# Editing a minibinder against SecB

The target was the preprotein translocase subunit SecB from Microlunatus phosphovorus. Its binding site combined an exposed strand edge, available for backbone hydrogen bonds, with a largely hydrophobic surface of helices and loops.

Target sequence: MPLSWEIDENLSANVDDEPTFVIDGEYEVRIFQELEDDGGNRKDIAEVSLNVGALYELPDGETGAGTYEEAEVAAFTHTTARLALYPYVRALVADMTVRLGLPGLLLPTMRVQIAAPAETSD

Starting minibinder, 92 residues: SSNRLVVSAPFEDDKGSSTVKVAFPTDDIEDLDPSMSREEILEVLKKALAKLKSKKGGSSSRWFLIQFLETLIAYLESGDDDFVVLEIIKSN

Modelled complex:
């Protein structure tokens, strides 16, 4: 029976009057086997939980709470910070699964999709 | 035709993906298209980064875009595609 897996990601930013952004990433990877012919039952094999963080220094005179809108902070968190954290998450998951006696789980290469302008846009 | 860079980075597993799409306002990265080679894309991104860094003062979204471009360019220049692949797609 091949192993299957799923992952939950929870990224959050700590914004305040400091000249920094602190990004916390919580990751939970669940590894299981799907049982056939039983309505989608599964056998749980392992669960890997980890936290990673990033710290960014803001430009002079700026603070997280005073300068940036909530939507901008969310955009930064889920794009730039996520990209910065992903190699560490990928490496940690592989290492932790090997330490559990499983085949090392290598999370997929992250695709970064950038929307191109429409060709007929005026 | 907005002057925005729309970015998504789906996080895929065996059951599907979780995706947040984010748009950065910018006039400096308007000429990306899906037919470009990796080298062409990298050149566009580097040129945009240089323009953004040369401006005095600025909006909060400019700083965010600079950080994003620096991170992405570093990945693309490493020559190591094990972590990140860049994909230009049409906006729908």
């Amino acid at each position: 029976m091949p192993l299957s897996w799923e992952i939950d990601e929870n990224l959050s930013a700590n914004v305040d009057d400091e000249p920094t952004f602190v990004i916390d990433g919580e990751y939970e990877v669940r590894i299981f086997q799907e049982l056939e012919d039983d309505g989608g039952n599964r056998k749980d094999i392992a669960e890997v939980s980890l936290n990673v963080g990033a710290l960014y220094e803001l430009p002079d005179g700026e603070t997280g709470a005073g300068t940036y809108e909530e939507a901008e902070v969310a955009a930064f968190t889920h794009t730039t910070a996520r990209l910065a954290l992903y190699p560490y998450v990928r490496a940690l998951v592989a290492d932790m699964t090997v330490r559990l006696g499983l085949p090392g789980l290598l999370l997929p290469t992250m695709r970064v999709q950038i929307a191109a302008p429409a060709e007929t846009s005026d | 035709s907005s002057n925005r860079l729309v970015v998504s980075a789906p996080f895929e597993d065996d059951k599907g993906s979780s995706t947040v799409k984010v748009a950065f306002p910018t006039d400096d990265i308007e000429d990306l298209d899906p037919s470009m080679s990796r080298e062409e894309i990298l050149e566009v991104l580097k040129k945009a980064l240089a323009k953004l860094k040369s401006k005095k003062g600025g909006s909060s979204s400019r700083w965010f875009l600079i950080q994003f471009l620096e991170t992405l360019i570093a990945y693309l220049e490493s020559g190591d595609d094990d972590f990140v692949v860049l994909e230009i797609i049409k906006s729908n």

At the start, the binder's third strand paired with the target strand running from M110 to A116. Its second helix lay against target residues including F76, T79 and L83, and its first strand reached target R82.

All complexes described here were computer models, and all binding outcomes were predicted from them rather than measured. Each trial edited the best design so far, called the parent.

## Trial 1: S8T

S8T appeared to have no effect on predicted binding. Neither serine nor threonine held a steady target contact at this first-strand position, so the added methyl group probably had little to act on. The parent was kept.

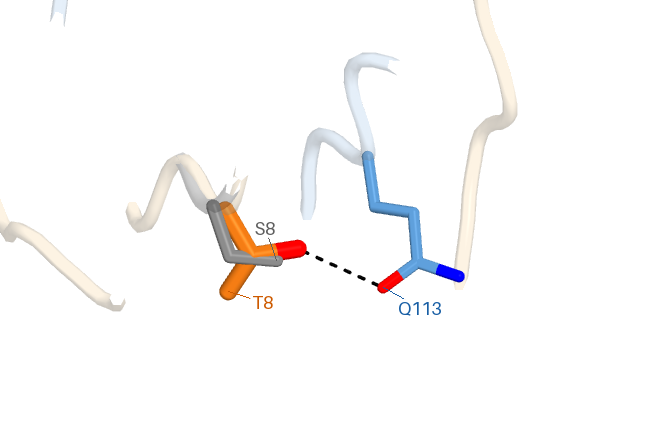
S8T near target Q113, with the old side chain in gray, the new one in orange and the target in blue. Throughout, dashed lines are the polar contacts of just the one model drawn; only those that persist from model to model count as bonds in the text.

## Trial 2: F11I, D82N and F83P

F11I, D82N and F83P together registered as probably neutral for predicted affinity. In the first strand, isoleucine gave up target Y27 and Y86 but reached M110. In the loop before the third strand, N82 lost the backbone hydrogen bonds to target R90 and T109, while P83 preserved the phenylalanine's contacts. Binder D14 also gained a backbone bond to target W5, so gains may have offset losses. The edits were dropped.

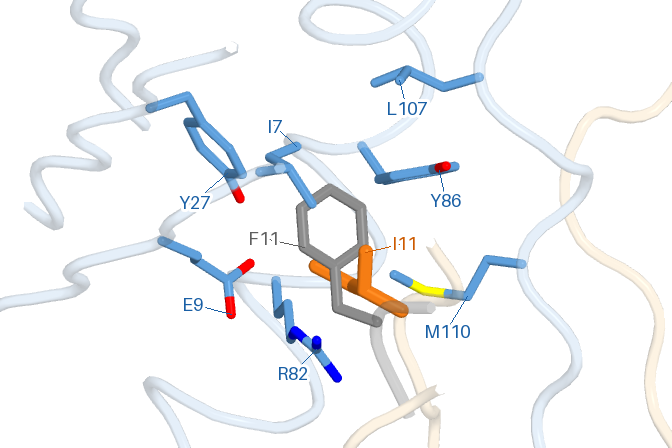
F11I among target I7, E9, Y27, R82, Y86 and M110.

## Trial 3: Y75R

Y75R merited a look because it impaired predicted binding. The second-helix tyrosine had rested against target L83 and P87 and hydrogen-bonded to the L83 backbone. A charged arginine plausibly suited this nonpolar patch poorly, but the variant could not be placed reliably, leaving its contacts unknown. The parent stood.

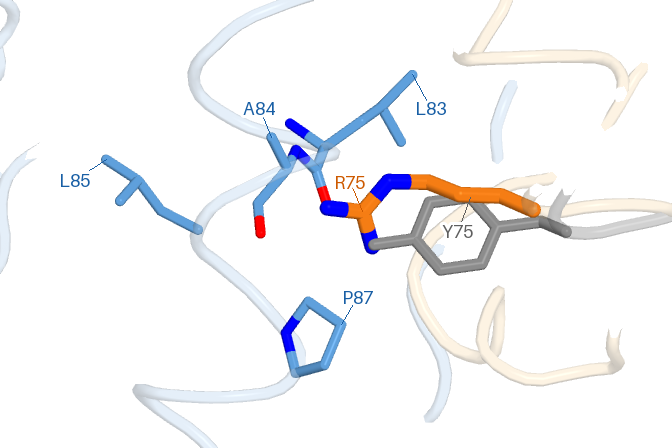
Y75R laid onto the parent's pose, beside target L83, A84, L85 and P87.

## Trial 4: K15F, V20S and D82Y

K15F, V20S and D82Y were best called neutral for modelled binding. In the binder's loops, F15 reached target I7 and E9, and Y82 leaned on R90 and L106. Second-strand S20 bonded to the target's H78 backbone. However, the pose shifted and binder F11 lost target Y27 and R82, perhaps cancelling these gains. None of the edits was retained.

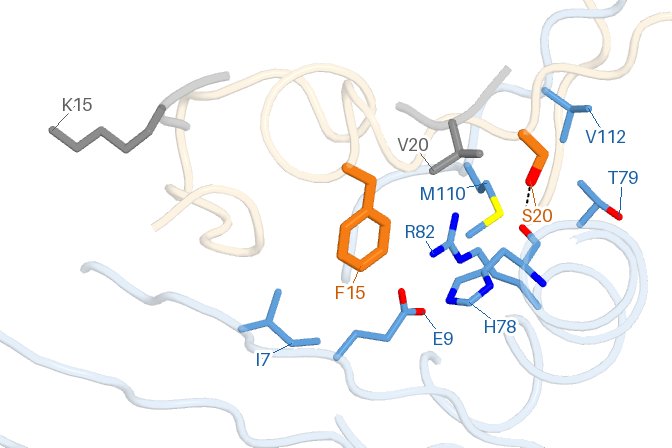
V20S and K15F near target I7, E9, H78 and R82, with the old binder laid onto the new pose.

## Trial 5: A9I, P10E, K15R and D82M

A9I, P10E, K15R and D82M appeared to improve predicted binding. First-strand A9 had offered only a backbone bond to target R82, whereas isoleucine nestled among T79, L83, M110 and V112. E10 paired with the backbone of target R111, as a residue with a free backbone NH can do more readily than proline. R15 formed a salt bridge with target D8, though it also approached the positive R30, and M82 kept a backbone bond to R90.

Better hydrophobic packing and strand pairing were plausible causes, but no edit was tested alone. This variant became the parent.

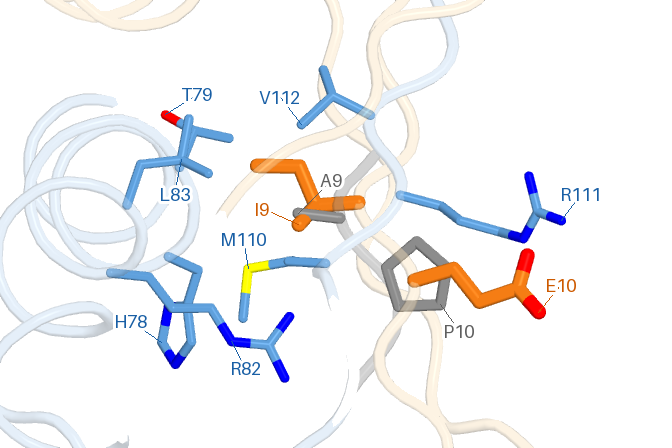
A9I and P10E beside target T79, R82, L83, M110, R111 and V112.

## Trial 6: S60I

S60I was flagged as a possible gain in computed affinity. The second-helix serine had touched target Y68 and hydrogen-bonded to E72. Isoleucine gave up that bond, kept Y68 and added L58 and P59, suggesting that covering these nonpolar loop residues was worth more than the polar contact. The edit was carried forward.

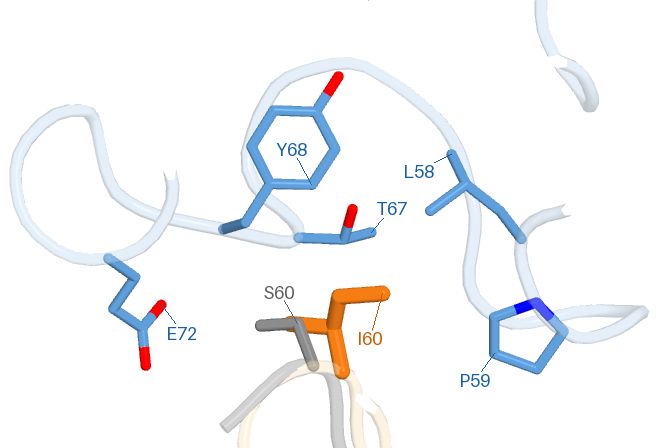
S60I with target L58, P59, T67, Y68 and E72.

## Trial 7: F68W

F68W deserved attention because it greatly weakened predicted binding. The second-helix phenylalanine had touched target T79, and tryptophan added T80 and I114. The contacts alone did not explain the loss, although the larger ring may have crowded the interface. The parent was retained.

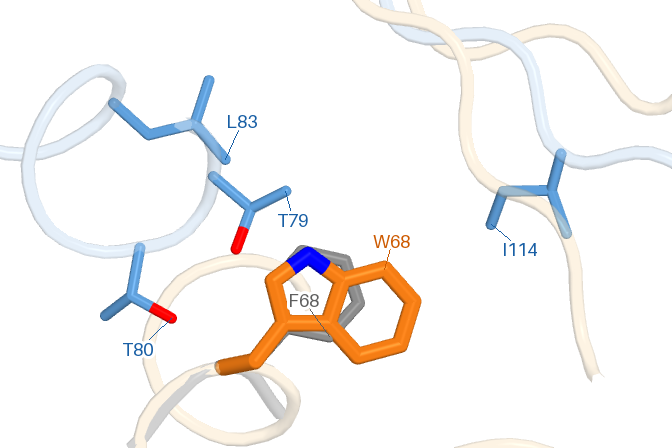
F68W with target T79, T80, L83 and I114.

## Trial 8: A23P

A23P counted as a loss for predicted binding. Neither residue made steady target contact, but proline removes a backbone NH and may have distorted the second strand. Consistent with that, binder V20 moved from target H78 to A75 and T79, and binder D14 lost contacts with target W5. The edit was discarded.

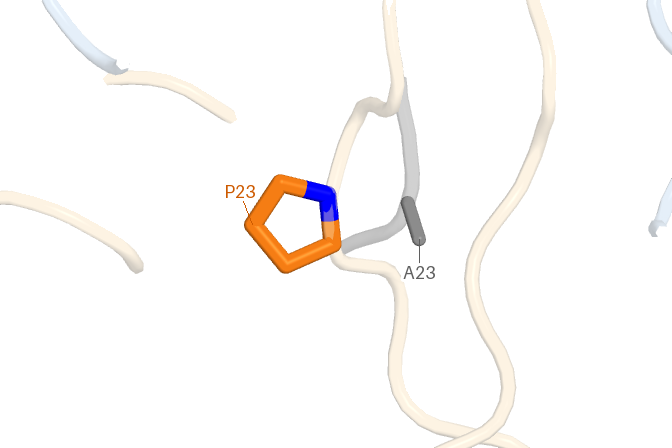
A23P with the old binder laid onto the new pose and no target residue close enough to draw.

## Trial 9: L5M, Q67S and F68N

L5M, Q67S and F68N appeared to impair predicted binding severely. First-strand M5 still touched target I114. In the second helix, S67 and N68 retained target F76 and T79, respectively, and each bonded to T80, while binder Y75 lost target P87. Small polar groups may have been poor substitutes for the original packing, though no single edit could be blamed. The parent stayed.

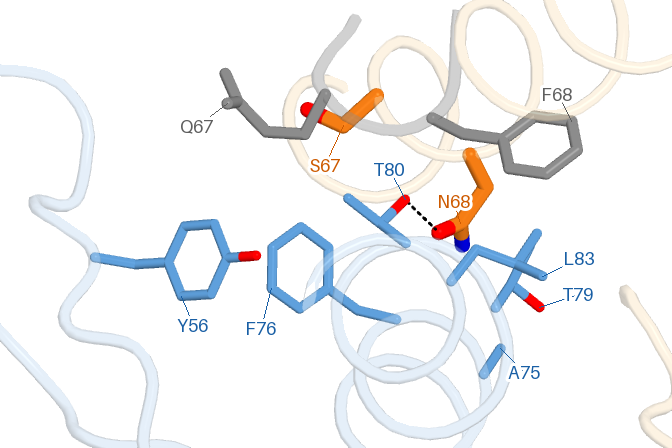
F68N and Q67S near target F76, T79, T80 and L83.

## Trial 10: W63V

W63V registered as a large loss in predicted affinity. The second-helix tryptophan had spanned target Y56, L58, P59 and F76, whereas valine reached only P59. The small side chain probably left much of this hydrophobic surface uncovered. Tryptophan was kept.

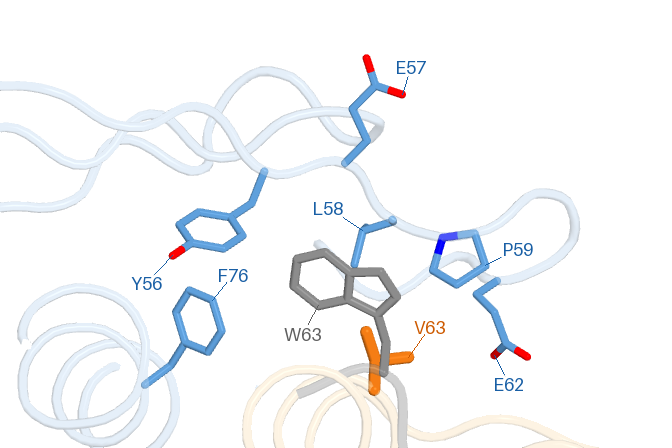
W63V among target Y56, L58, P59 and F76.

## Trial 11: E12Q

E12Q was of interest because it scarcely moved predicted binding. The first-strand glutamate had only grazed target P108, and glutamine merely brushed W5, I7 and P108. The charge seemed to matter little at so peripheral a position, and the parent was unchanged.

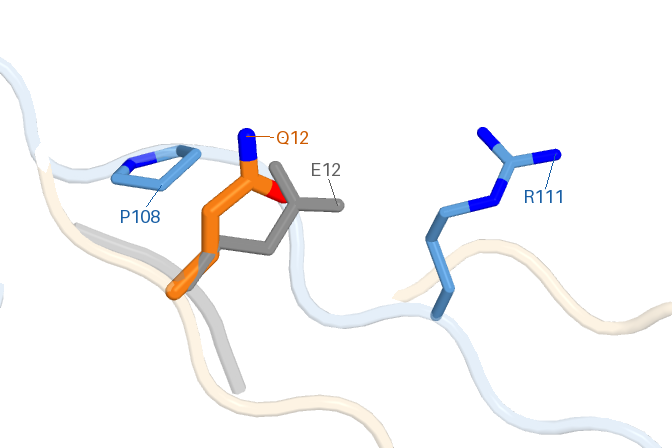
E12Q near target P108 and R111.

## Trial 12: I88M

I88M amounted to a major setback for modelled binding. The third-strand isoleucine had contacted target I114 and A116, and methionine kept only I114. Binder F64 also lost target V73. Side chains branched at the beta carbon favor strands, so flexible methionine may have supported this one less well. The edit was rejected.

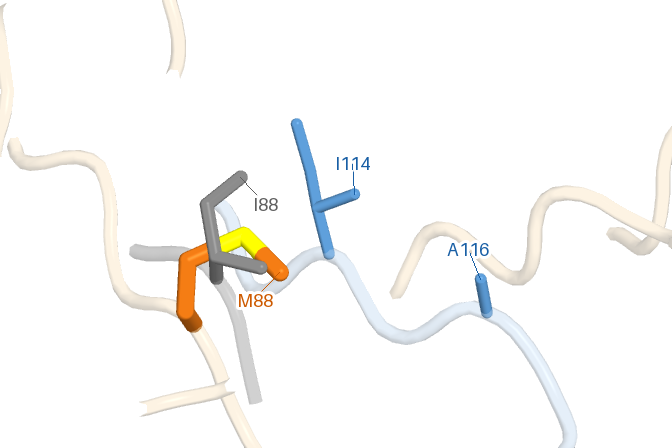
I88M beside target I114 and A116.

## Trial 13: S18K, S61R and I88V

S18K, S61R and I88V appeared to strengthen predicted binding. Second-strand S18 had lacked a steady contact, whereas lysine bonded to the target's I7 backbone and formed a salt bridge with D8. In the second helix, R61 replaced a hydrogen bond to target E72 with a salt bridge.

V88 lost target A116, as methionine had, but preserved beta branching. Complementing the target's acidic residues may have helped, although the contributions could not be separated. All three edits entered the parent.

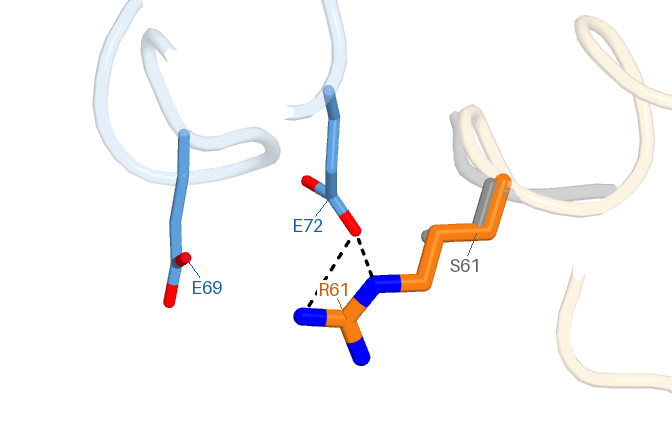
S61R with target E69 and E72.

## Trial 14: G16L

G16L was flagged as a possible loss in computed affinity. Leucine reached target I7 from a second-strand position that had held no steady contact, but binder D13 lost its packing against target W5 and E6. Glycine's backbone freedom may have helped the adjoining turn fit the target. Glycine was retained.

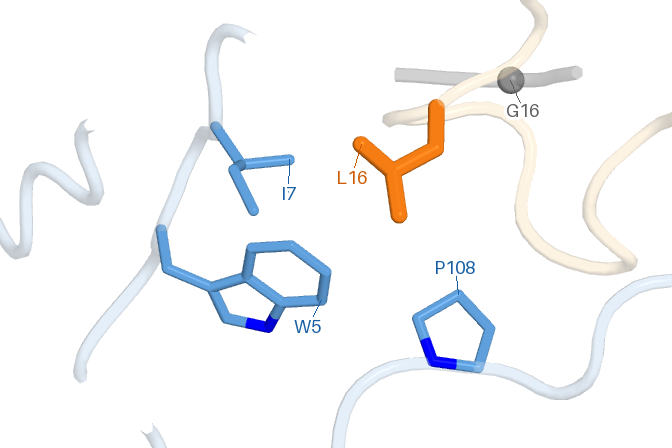
G16L near target W5, I7 and P108, with the old binder laid onto the new pose.

## Trial 15: F24R, I60T and I89L

F24R, I60T and I89L merited a look because they sharply reduced predicted binding. Second-strand R24 hydrogen-bonded to target T79, which phenylalanine had only skimmed, and L89 maintained third-strand pairing. T60 kept target Y68 but lost L58, P59 and E62. That loss fitted the lesson of S60I, although the other edits may have contributed. The parent was kept.

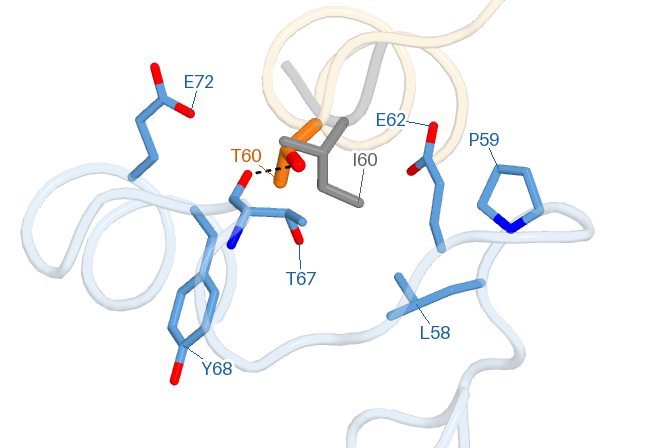
I60T with target L58, P59, E62 and Y68.

## Trial 16: S1L, I9Y, L32H and D81Y

S1L, I9Y, L32H and D81Y counted as a heavy loss for predicted binding, and no reliable pose emerged. In the parent's loops, S1 had bonded to target E119, L32 had touched I114 and A116, and D81 had made a backbone bond to T109. Tyrosine may have been too large for the hydrophobic site that binder I9 occupied, but the cause remained unresolved. The edits were discarded.

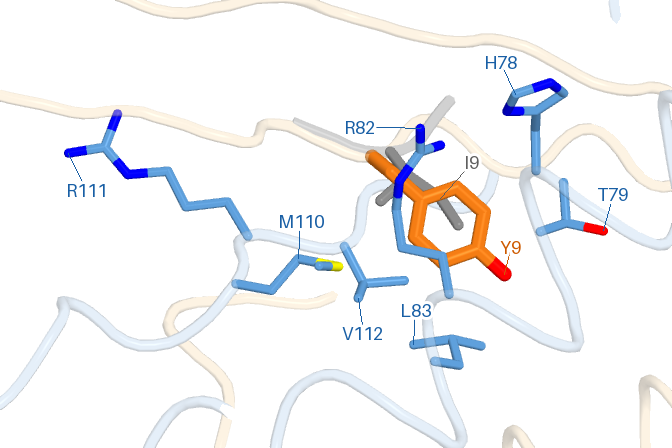
I9Y with target T79, L83, M110 and V112.

## Trial 17: E10S

E10S appeared to improve predicted binding. Serine gave up a salt bridge with target R111 but kept the backbone pairing. Along the same strand, binder V6, I9 and F11 gained contacts with target A115, R82 and Y86, respectively. Binder R15 lost its bonds to target I7 and D8 but escaped the like-charged R30. The smaller residue may have let the strand settle better, and this variant became the parent.

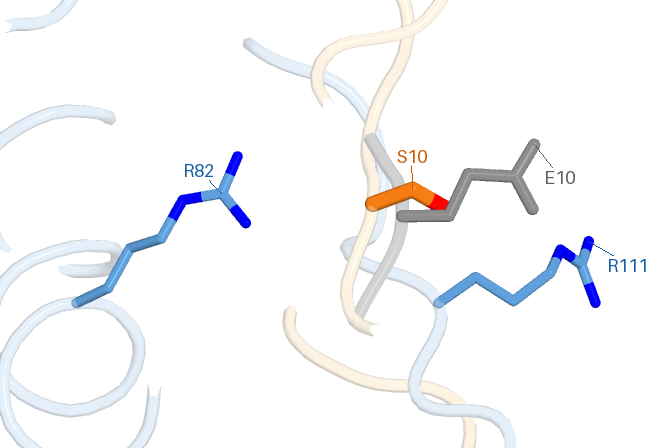
E10S beside target R82 and R111.

## Trial 18: V85S

V85S registered as a possible loss in predicted affinity. Serine preserved the third strand's backbone bonds to target M110 and V112 but lost valine's packing against T109. That loss, or serine's weaker preference for strands, could account for the result. Valine stayed.

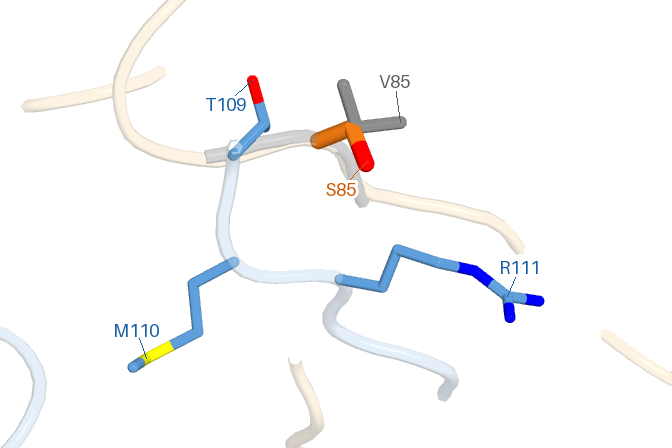
V85S with target T109, M110 and R111.

## Trial 19: V84L

V84L was worth noting because it left predicted binding about the same. Both side chains rested against target V112, suggesting that this third-strand position had room for leucine but gained nothing from it. The parent was retained.

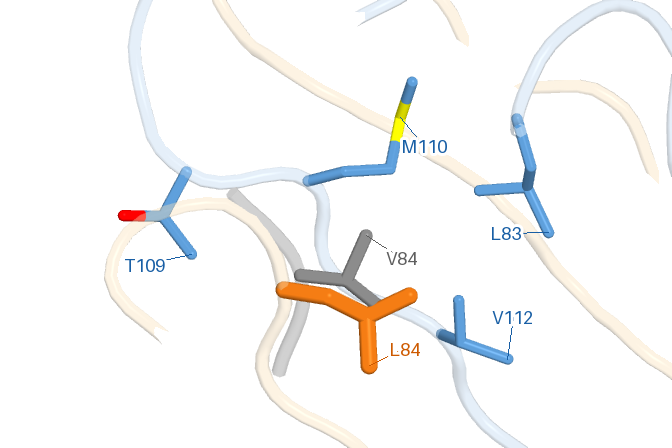
V84L near target L83, T109, M110 and V112.

## The final design

The best design came from trial 17. Relative to the start, it carried A9I, P10S (by way of P10E), K15R, S18K, S60I, S61R, D82M and I88V. It was predicted to bind far better than the starting design, and its interface was modelled with confidence.

Final sequence: SSNRLVVSISFEDDRGSKTVKVAFPTDDIEDLDPSMSREEILEVLKKALAKLKSKKGGSIRRWFLIQFLETLIAYLESGDDMFVVLEVIKSN

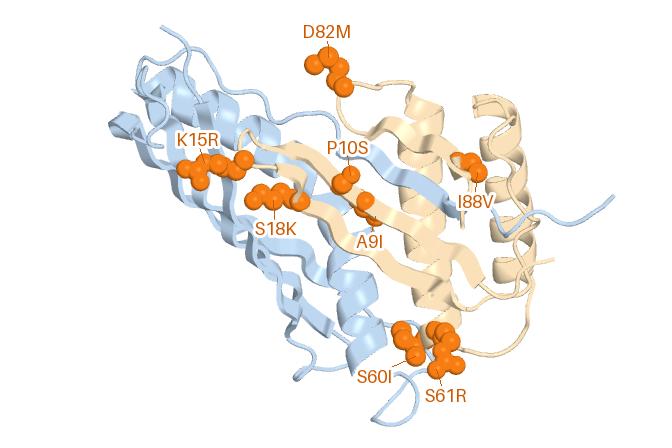
The final complex, with the target in pale blue, the binder in pale orange and side chains that differ from the start as orange spheres.

## What the predictions favored

The predictions favored a binder whose first and third strands both paired with the target strand from M110 to A116. Beta-branched residues seemed to suit binder positions 85 and 88, and serine outperformed glutamate at position 10. Binder I9 filled the site formed by target T79, L83, M110 and V112, although it arrived with other edits.

On the binder's second helix, the models preferred hydrophobic side chains of fitting size: isoleucine at 60 and tryptophan at 63 against target L58 and P59, phenylalanine at 68 against T79 and L83, and tyrosine at 75 against L83 and P87. Positive residues at binder positions 15, 18 and 61, near acidic target residues, accompanied predicted gains but were never tested alone.

The edits to avoid, on these predictions, were shrinking binder W63, enlarging F68, putting arginine at 75, serine at 85 or methionine at 88, and restricting the backbone with leucine at 16 or proline at 23. Combinations that made position 60 or 68 polar, or placed tyrosine at 9, also fared badly. Added contacts alone did not ensure better predicted binding, which seemed to depend more on preserving strand geometry and hydrophobic fit.